Side-chain swaps in an antibody against Sm protein F

The target is Sm protein F, a eukaryotic subunit of the Sm ring that assembles on spliceosomal small nuclear RNAs. The site lies mostly along its strands, where exposed backbone runs among aromatic, aliphatic and acidic side chains.

Target sequence: MSIPVNPKPFLNNLTGKTVVVKLKWGMEYKGFLVSVDSYMNLQLANTEEYIDGQFTGSLGEILIRCNNVLYLRGVPEDEEIEDAERD

Starting antibody Fv: VH: QVQLVQSGAEVKKPGASVKVSCKGSGYSITKDAIHWVRQAPGQRLEWIGEIRPFIDLIRYNQKFKGRVTLTVDISASTAYMELSSLRSEDTAVYYCARTLGKKPYFDIWGQGTLVTVSS VL: DVVMTQSPLSLPVTPGEPASISCRSSQSLLEIKGKNYLNWYLQKPGQSPQLLIYGASNRFSGVPDRFSGSGSGTDFTLKISRVEAEDVGVYYCMQVFDSPLTFGQGTKVEIK

Predicted starting complex, target first:
């Protein structure tokens, strides 16, 4: 299982941040995690798709069904902590 | 021999809906994306949206959001596009096209379905 | 939306002559690893579009080598080294970089 045993605190900590979602089927989605529903489905915004490491397009807003997810990770924290006021 | 076979031409009145089918022949559409594109007389090709049934992903061109619904019947290997609240400007040939697996291009197109909207 | 602009819109040619079609996008289609997300299609009279070139320069399987694509970023070109009667139709460029996917206006190639 690519998602932690108790994923709700982990997913809550990532809401509002850029994440990478890897599907069981090989696709990866990098985007802003807007929300997580009670079934742990993931709403992403500004989403980029990568297949076998290759960019295949910008998809905008998508919903990722939890049954397709292999794992989810955040973007490295040092980039988000560096200087929040720059944005 | 892989083909996408679409339903026949339709004539509709303004305000009606139309549902165009696109059947995969010689293959299962389970891992493909199906796109819908239309071509009005004298106009460029226009992308309507995409459905990826294997991962339950659907996206629409914002121009059509709220009026278009894309669905797939996996067991029938058939994709559908339904367009509601038809206007004369919706008169066009409607195509389905597939993206095979990970490819960023449409390799096979349906034959097209003429939808005519007239009062 | 990414706007795709083709020129010329009409291209009468004599059989055996070369043809060249330009396509410009309103934003770069070049991905950071060097791939361009631009495809070329031919729609022959009475037919559905068919793929000719993907990734700006890669010929699709079965496409004759008289067809070639070039360009990068915002400026792309399709060339036909020697036009044959079967090449008549409307040529479209299409970007697959950003949603919504968009096409150029088309270039009608015809025998004069």
């Amino acid at each position: 299982m690519s998602i932690p045993v108790n994923p709700k605190p982990f997913l809550n900590n990532l809401t509002g941040k850029t994440v990478v979602v890897k599907l069981k089927w090989g696709m990866e989605y990098k985007g802003f995690l807007v929300s997580v529903d009670s079934y742990m489905n993931l709403q992403l915004a500004n989403t980029e798709e990568y297949i076998d490491g290759q960019f295949t397009g910008s998809l905008g807003e998508i919903l990722i069904r939890c049954n397709n997810v292999l794992y989810l990770r955040g973007v490295p924290e040092d980039e988000e902590i560096e200087d929040a006021e720059r944005d | 021999q892989v083909q996408l076979v679409q339903s026949g031409a339709e004539v509709k009145k303004p305000g009606a809906s139309v549902k165009v089918s696109c059947k995969g022949s010689g293959y299962s559409i389970t891992k493909d994306a199906i796109h819908w594109v239309r071509q009005a007389p004298g106009q460029r090709l226009e992308w309507i949206g995409e459905i990826r049934p294997f991962i339950d992903l659907i996206r629409y061109n914002q121009k059509f959001k709220g009026r278009v619904t894309l669905t797939v019947d996996i067991s029938a290997s058939t994709a559908y596009m339904e367009l509601s609240s038809l206007r004369s400007e919706d008169t066009a040939v409607y195509y389905c096209a597939r993206t095979l697996g990970k490819k960023p291009y449409f390799d096979i197109w349906g034959q097209g379905t003429l939808v005519t909207v007239s009062s | 939306d990414v706007v795709m602009t083709q020129s010329p819109l009409s291209l009468p040619v004599t059989p055996g002559e070369p043809a060249s079609i330009s396509c410009r996008s309103s934003q770069s289609l070049l991905e950071i690893k060097g791939k361009n997300y631009l495809n070329w299609y031919l729609q022959k009279p009475g037919q559905s579009p068919q793929l000719l070139i993907y990734g700006a320069s890669n010929r699709f399987s079965g496409v004759p080598d008289r067809f070639s694509g070039s360009g990068s970023g915002t400026d792309f070109t399709l060339k036909i080294s020697r036009v044959e009667a079967e090449d008549v139709g409307v040529y479209y460029c299409m970007q697959v970089f950003d949603s919504p996917l968009t096409f150029g206006q088309g270039t009608k190639v015809e025998i004069k």

Residues are numbered sequentially along each chain, and antibody residues are marked heavy or light. Nothing here is measured: the structures are computed, and every effect on binding is a model's judgment of the interface. Each variant is built on and compared with the reference, the best design so far, which at first is the starting antibody.

What does light Glu31Trp do in CDR-L1?

Prediction: Computed binding goes up sharply, and this variant becomes the reference. Glutamate rests against target Phe55, whereas tryptophan lies against both Phe55 and Tyr50. A broad ring probably suits this aromatic patch better than a carboxylate does. Contacts shift elsewhere too, with heavy Lys102 trading its salt bridge to target Asp52 for contact with Gln54.

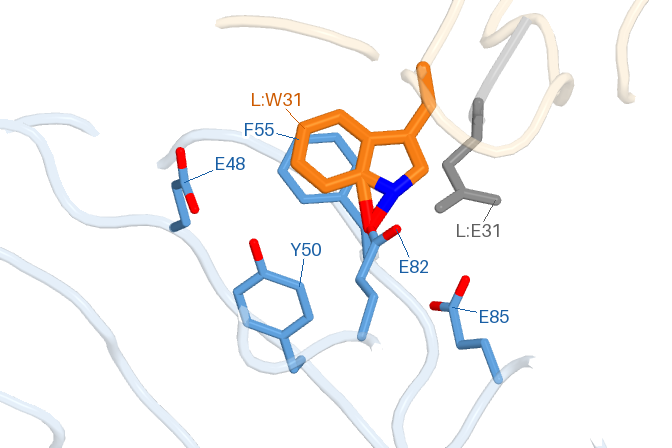
Light Glu31Trp, with the old side chain gray, the new one orange, and target residues including Tyr50 and Phe55 blue. Dashes in these pictures mark polar contacts in a single prediction; only those that persist from model to model count as bonds in the text.

How does light Phe97Tyr fare in CDR-L3?

Prediction: The swap is predicted to be neutral, so phenylalanine stays. Either ring sits against target Phe55, and the backbone hydrogen bond with target Ser58 persists. The added hydroxyl finds no partner on the target.

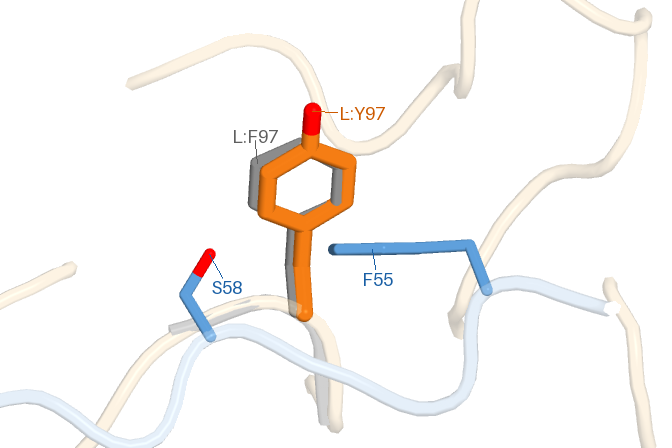
Light Phe97Tyr beside target Phe55 and Ser58.

What follows from light Trp31Tyr?

Prediction: Computed binding is about level, and the reference keeps tryptophan. Tyrosine covers the same target pair, Tyr50 and Phe55, and adds a hydrogen bond to Tyr50. That bond brings no evident benefit, suggesting that aromatic packing is what counts here.

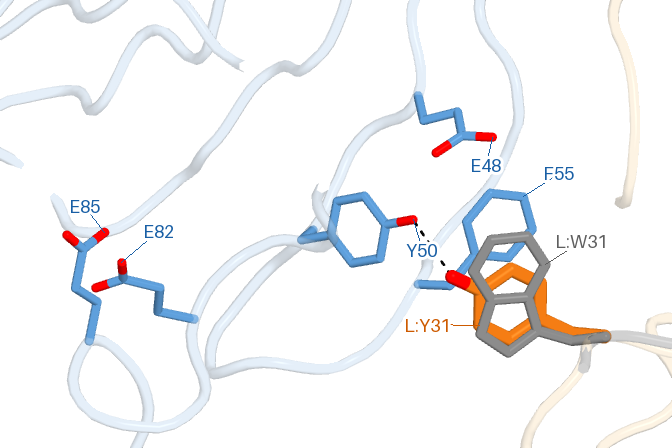
Light Trp31Tyr with target Glu48, Tyr50 and Phe55.

Does light Tyr37Val, also in CDR-L1, change anything?

Prediction: This variant comes out far behind in the prediction. Tyrosine both leans on target Phe55 and hydrogen-bonds to its backbone. The model cannot place the valine version reliably, so its contacts are unknown, but a short side chain without a hydroxyl seems unable to do both jobs.

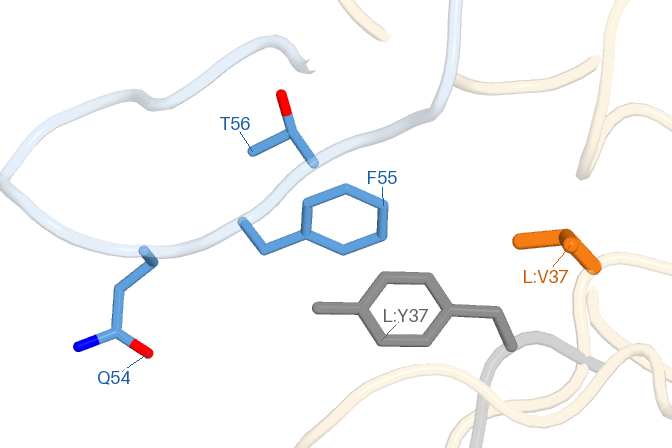
Light Tyr37Val with target Gln54, Phe55 and Thr56.

What happens with heavy Thr99Arg in CDR-H3?

Prediction: It brings a predicted gain and is carried forward alongside light Trp31. Threonine has no consistent contact with the target, while arginine forms a salt bridge with target Glu49. Its length and positive charge appear to let it reach an acid that heavy Arg52 already engages.

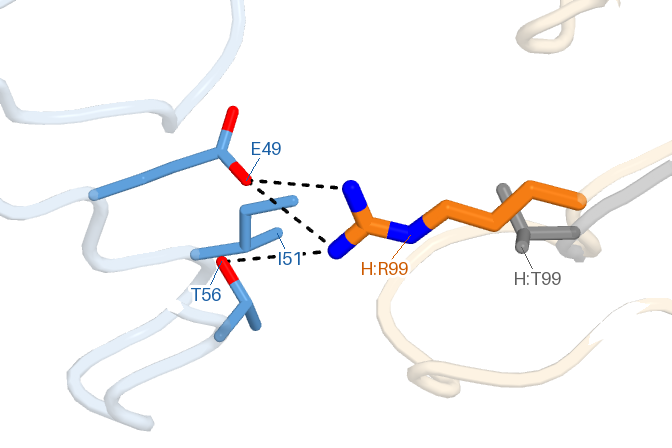
Heavy Thr99Arg near target Glu49, Ile51 and Thr56.

How does the model treat light Lys33Asn in CDR-L1?

Prediction: It finds little difference, and lysine stays. Lysine has no stable partner in this reference, and asparagine only grazes target Phe55. Nearby, light Trp31 shifts its packing from target Tyr50 to Glu48.

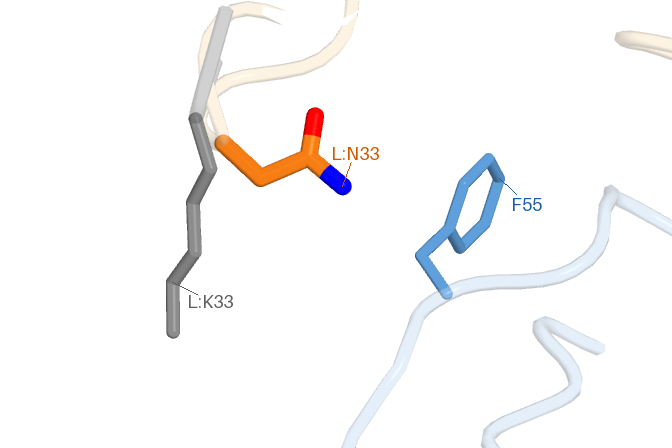
Light Lys33Asn beside target Phe55.

What is the effect of light Ser99Met in CDR-L3?

Prediction: Computed binding holds steady, leaving the reference unchanged. Both residues touch target Leu59 and pair backbone to backbone with Ser58, a bond that needs no particular side chain. Heavy Arg59 gains hydrogen bonds to the backbone of target Leu59 and Glu61, without a net predicted benefit.

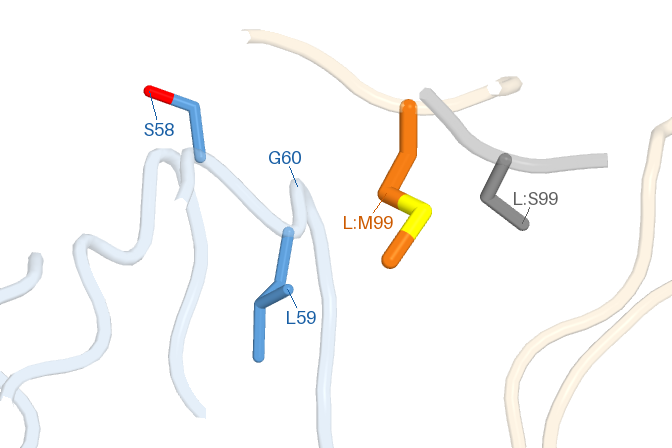
Light Ser99Met along target Ser58, Leu59 and Gly60.

Where does light Tyr37Trp stand?

Prediction: It is predicted to be strongly deleterious. Tryptophan still meets target Phe55 and also reaches Thr56, but the hydrogen bond to the Phe55 backbone is gone. Taken with the valine variant, this suggests that the position needs tyrosine's shape and well-placed hydroxyl, which extra ring surface cannot replace.

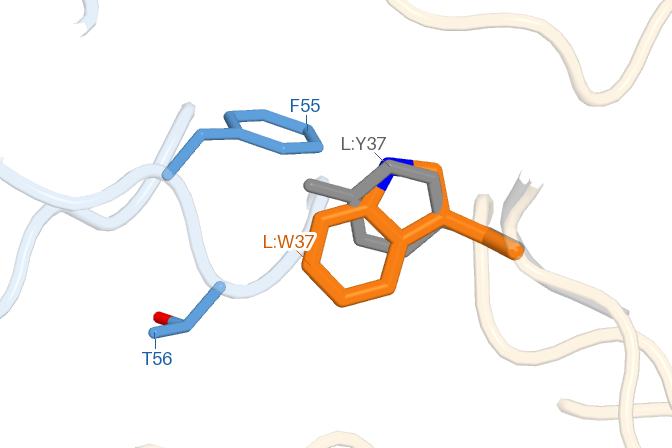
Light Tyr37Trp with target Phe55 and Thr56, the old binder laid onto the new pose.

What does heavy Arg52His do in CDR-H2?

Prediction: Computed binding goes down. Arginine forms a salt bridge with target Glu49, while histidine merely brushes Met27. Shorter and mostly uncharged, histidine is probably a poor partner for that acid, even with heavy Arg99 still present.

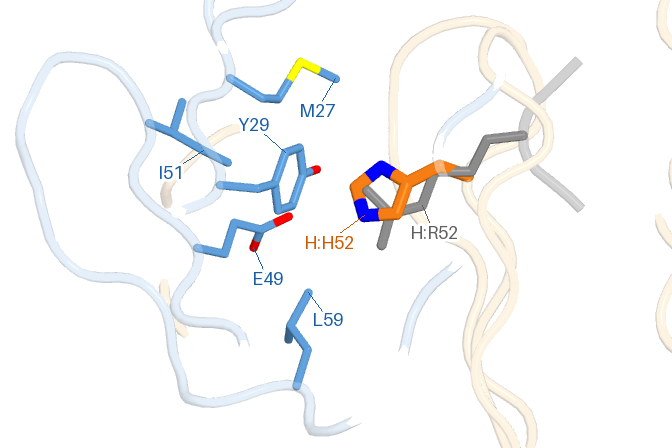
Heavy Arg52His among target Met27, Tyr29, Glu49, Ile51 and Leu59.

How does heavy Leu57Lys fare in the same loop?

Prediction: The variant is much less likely to bind, by the model. In the reference, leucine nestles against target Tyr29. The lysine version yields no trustworthy arrangement, so the cause is uncertain, though putting a charge against a largely nonpolar surface is a plausible cost.

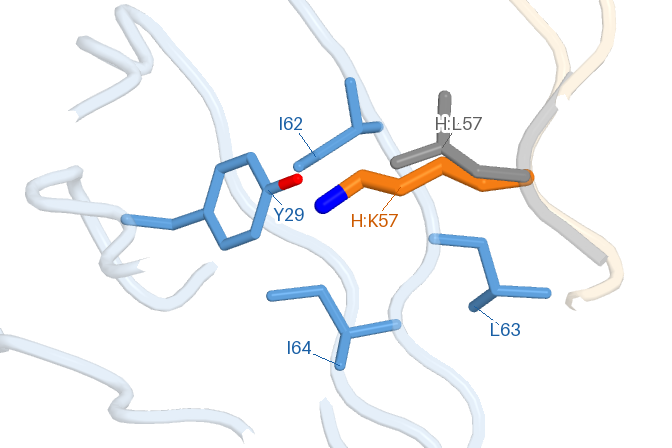
Heavy Leu57Lys with target Tyr29, Ile62, Leu63 and Ile64, the variant laid onto the earlier design's pose.

What comes of heavy Phe54Thr, also in CDR-H2?

Prediction: The two come out about even in the prediction, and phenylalanine is retained. Threonine keeps the contact with target Trp25 despite its smaller size. Heavy Arg52 and Ile55 gain packing against target Met27 and Tyr29 respectively, while heavy Glu50 ends up near the like-charged target Glu49. These changes may offset one another.

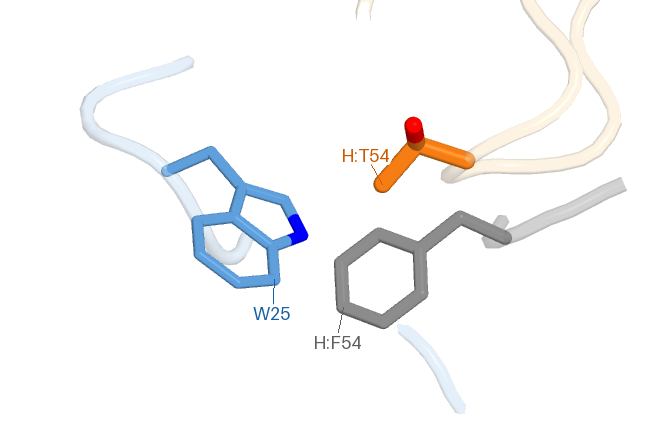
Heavy Phe54Thr beside target Trp25.

What happens with light Val96Arg in CDR-L3?

Prediction: The result is a large predicted loss. Valine only skims target Thr56 and Gly57, whereas arginine hydrogen-bonds to the Thr56 backbone. The contacts do not explain the loss, although a long, charged side chain may be hard to accommodate here.

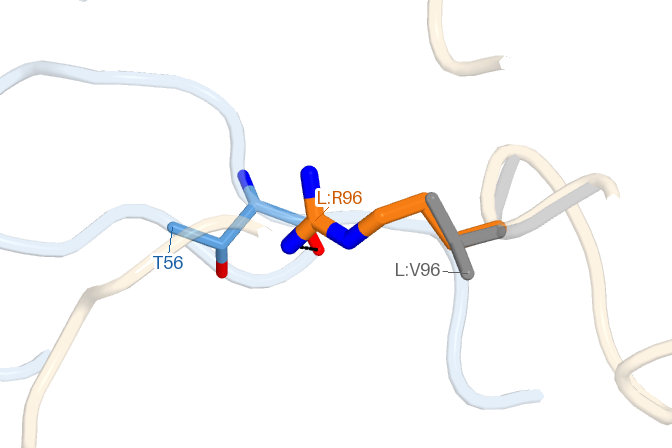
Light Val96Arg with target Thr56, the old binder laid onto the new pose.

How does light Phe97Leu compare?

Prediction: It comes out behind in the prediction. Leucine preserves the contact with target Phe55 and the backbone bond with Ser58, but its neighbors rearrange. Light Trp31 leaves target Tyr50 and light Tyr37 loses its hydrogen bond, while light Ile32 meets target Tyr50 and Phe55. Since tyrosine is tolerated at light 97, a ring there may help organize the whole cluster.

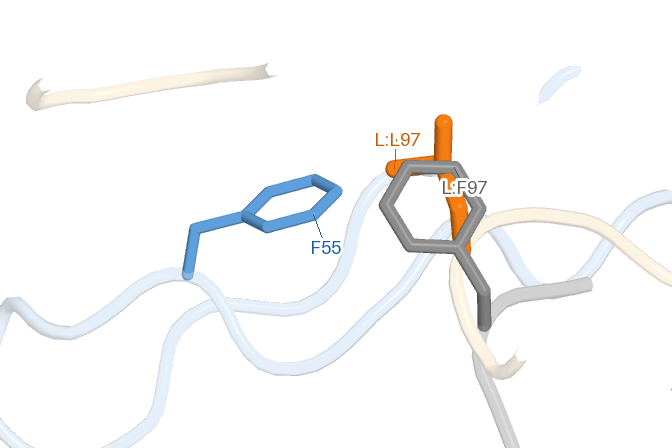
Light Phe97Leu beside target Phe55.

What is the effect of heavy Arg52Glu?

Prediction: Computed binding drops steeply. The swap removes arginine's salt bridge with target Glu49, and the modelled placement is too uncertain to show new contacts. Repulsion between the two acids could explain why the loss exceeds that with histidine.

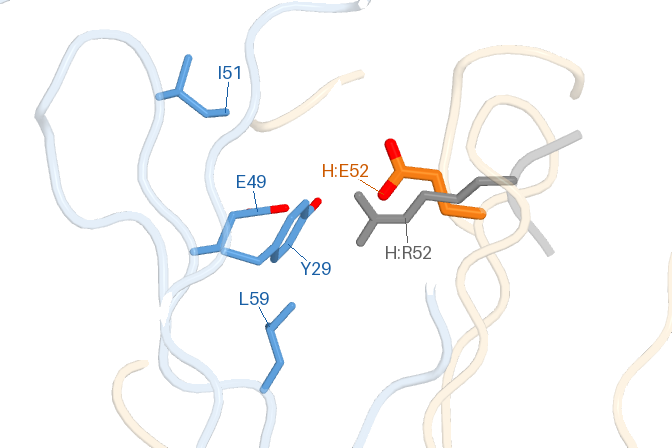
Heavy Arg52Glu with target Tyr29, Glu49, Ile51 and Leu59.

What follows from heavy Ile55Glu in CDR-H2?

Prediction: The model rates this variant far less likely to bind. Isoleucine fits against target Leu23, Met27 and Asn68. Glutamate keeps the first two contacts and the backbone hydrogen bond to Asn68, but brings its charge close to target Glu49. Heavy Asp56 also loses a salt bridge with target Arg65. An acid seems ill suited to a greasy patch beside another acid.

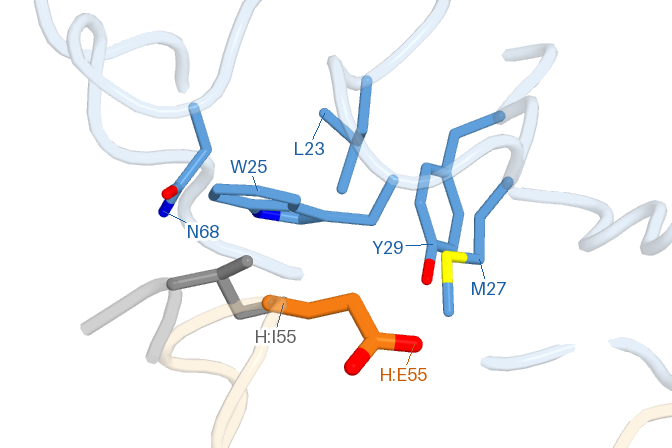
Heavy Ile55Glu among target Leu23, Trp25, Met27, Tyr29 and Asn68.

What does heavy Pro104Val do in CDR-H3?

Prediction: The swap is predicted to be beneficial, and it joins light Trp31 and heavy Arg99 in the reference. Proline scarcely reaches target Gln54, while valine settles against Thr56. Heavy Arg59 also gains a hydrogen bond to the backbone of target Leu59. The gain may reflect closer packing, release of proline's backbone constraint, or both.

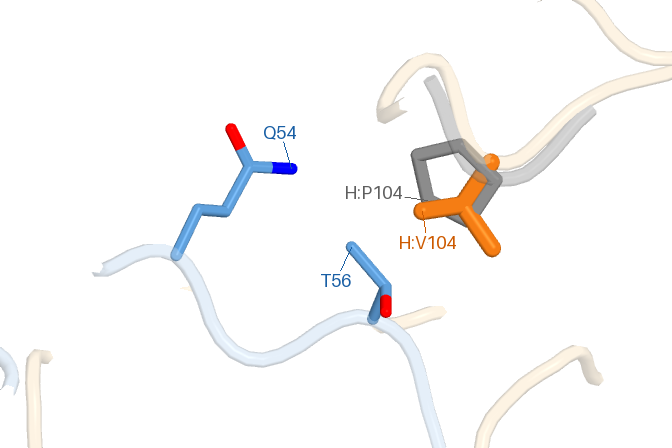
Heavy Pro104Val with target Gln54 and Thr56, the old binder laid onto the new pose.

Does light Lys33Arg change anything?

Prediction: It is predicted to be neutral and is not kept. Lysine now lies near the like-charged target Arg86, and arginine makes no lasting contact. As with asparagine, the result suggests that this position contributes little.

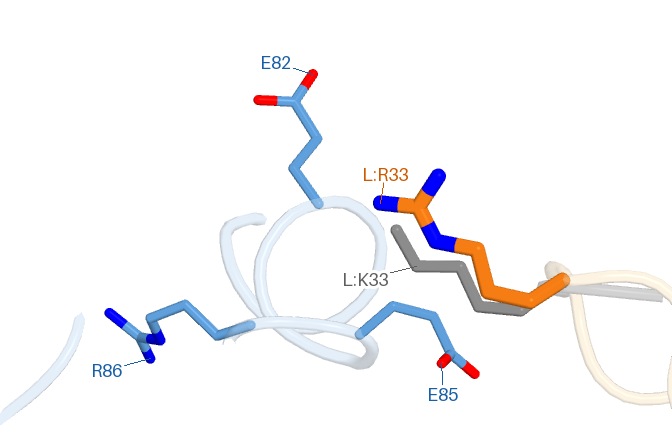
Light Lys33Arg with target Glu82, Glu85 and Arg86.

How does heavy Arg52Asn fare?

Prediction: This is a predicted loss, so arginine stays. Asparagine gives up the salt bridge with target Glu49 for a glancing contact with Met27, and heavy Arg59 loses its bond to the target Leu59 backbone. Histidine, glutamate and asparagine all point to a need for a long, positive side chain here.

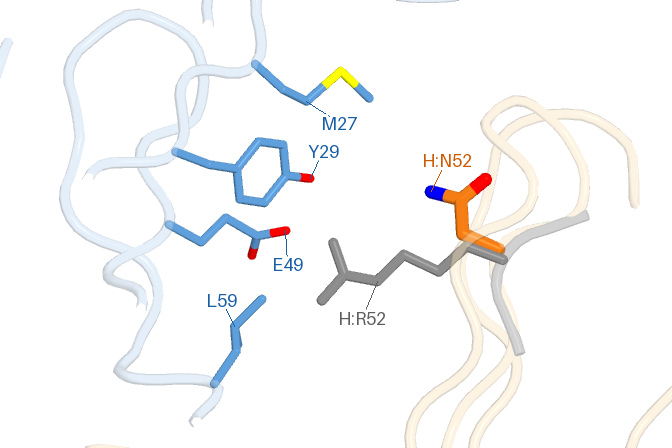
Heavy Arg52Asn among target Met27, Tyr29, Glu49 and Leu59.

The best design overall carries light Glu31Trp, heavy Thr99Arg and heavy Pro104Val. It comes out far ahead of the start in the prediction, and its interface is modelled with confidence.

Final sequence: VH: QVQLVQSGAEVKKPGASVKVSCKGSGYSITKDAIHWVRQAPGQRLEWIGEIRPFIDLIRYNQKFKGRVTLTVDISASTAYMELSSLRSEDTAVYYCARRLGKKVYFDIWGQGTLVTVSS VL: DVVMTQSPLSLPVTPGEPASISCRSSQSLLWIKGKNYLNWYLQKPGQSPQLLIYGASNRFSGVPDRFSGSGSGTDFTLKISRVEAEDVGVYYCMQVFDSPLTFGQGTKVEIK

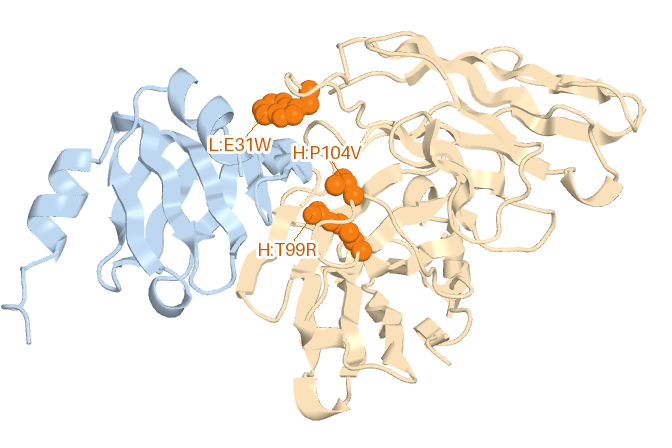
The whole final complex, with the target pale blue, the binder pale orange, and side chains that differ from the start as orange spheres.

Against this target, the predictions favor an aromatic cluster around target Tyr50 and Phe55: tryptophan or tyrosine at light 31, phenylalanine or tyrosine at light 97, and tyrosine at light 37 to bond with the target backbone. They favor arginines at heavy 52 and 99, both paired with target Glu49. They also favor nonpolar side chains in the heavy chain, with Ile55 against target Leu23 and Met27, heavy Leu57 near target Tyr29 and Ile62, and heavy Val104 on target Thr56.

The backbones of light 97 and 99 pair with target Ser58, and the side chains at light 33, light 99 and heavy 54 tolerate the swaps tried. The predictions disfavor acids near target Glu49, lysine at heavy 57, arginine at light 96, loss of the ring at light 97, and replacements that give up the hydrogen bond of light Tyr37 or the salt bridge of heavy Arg52.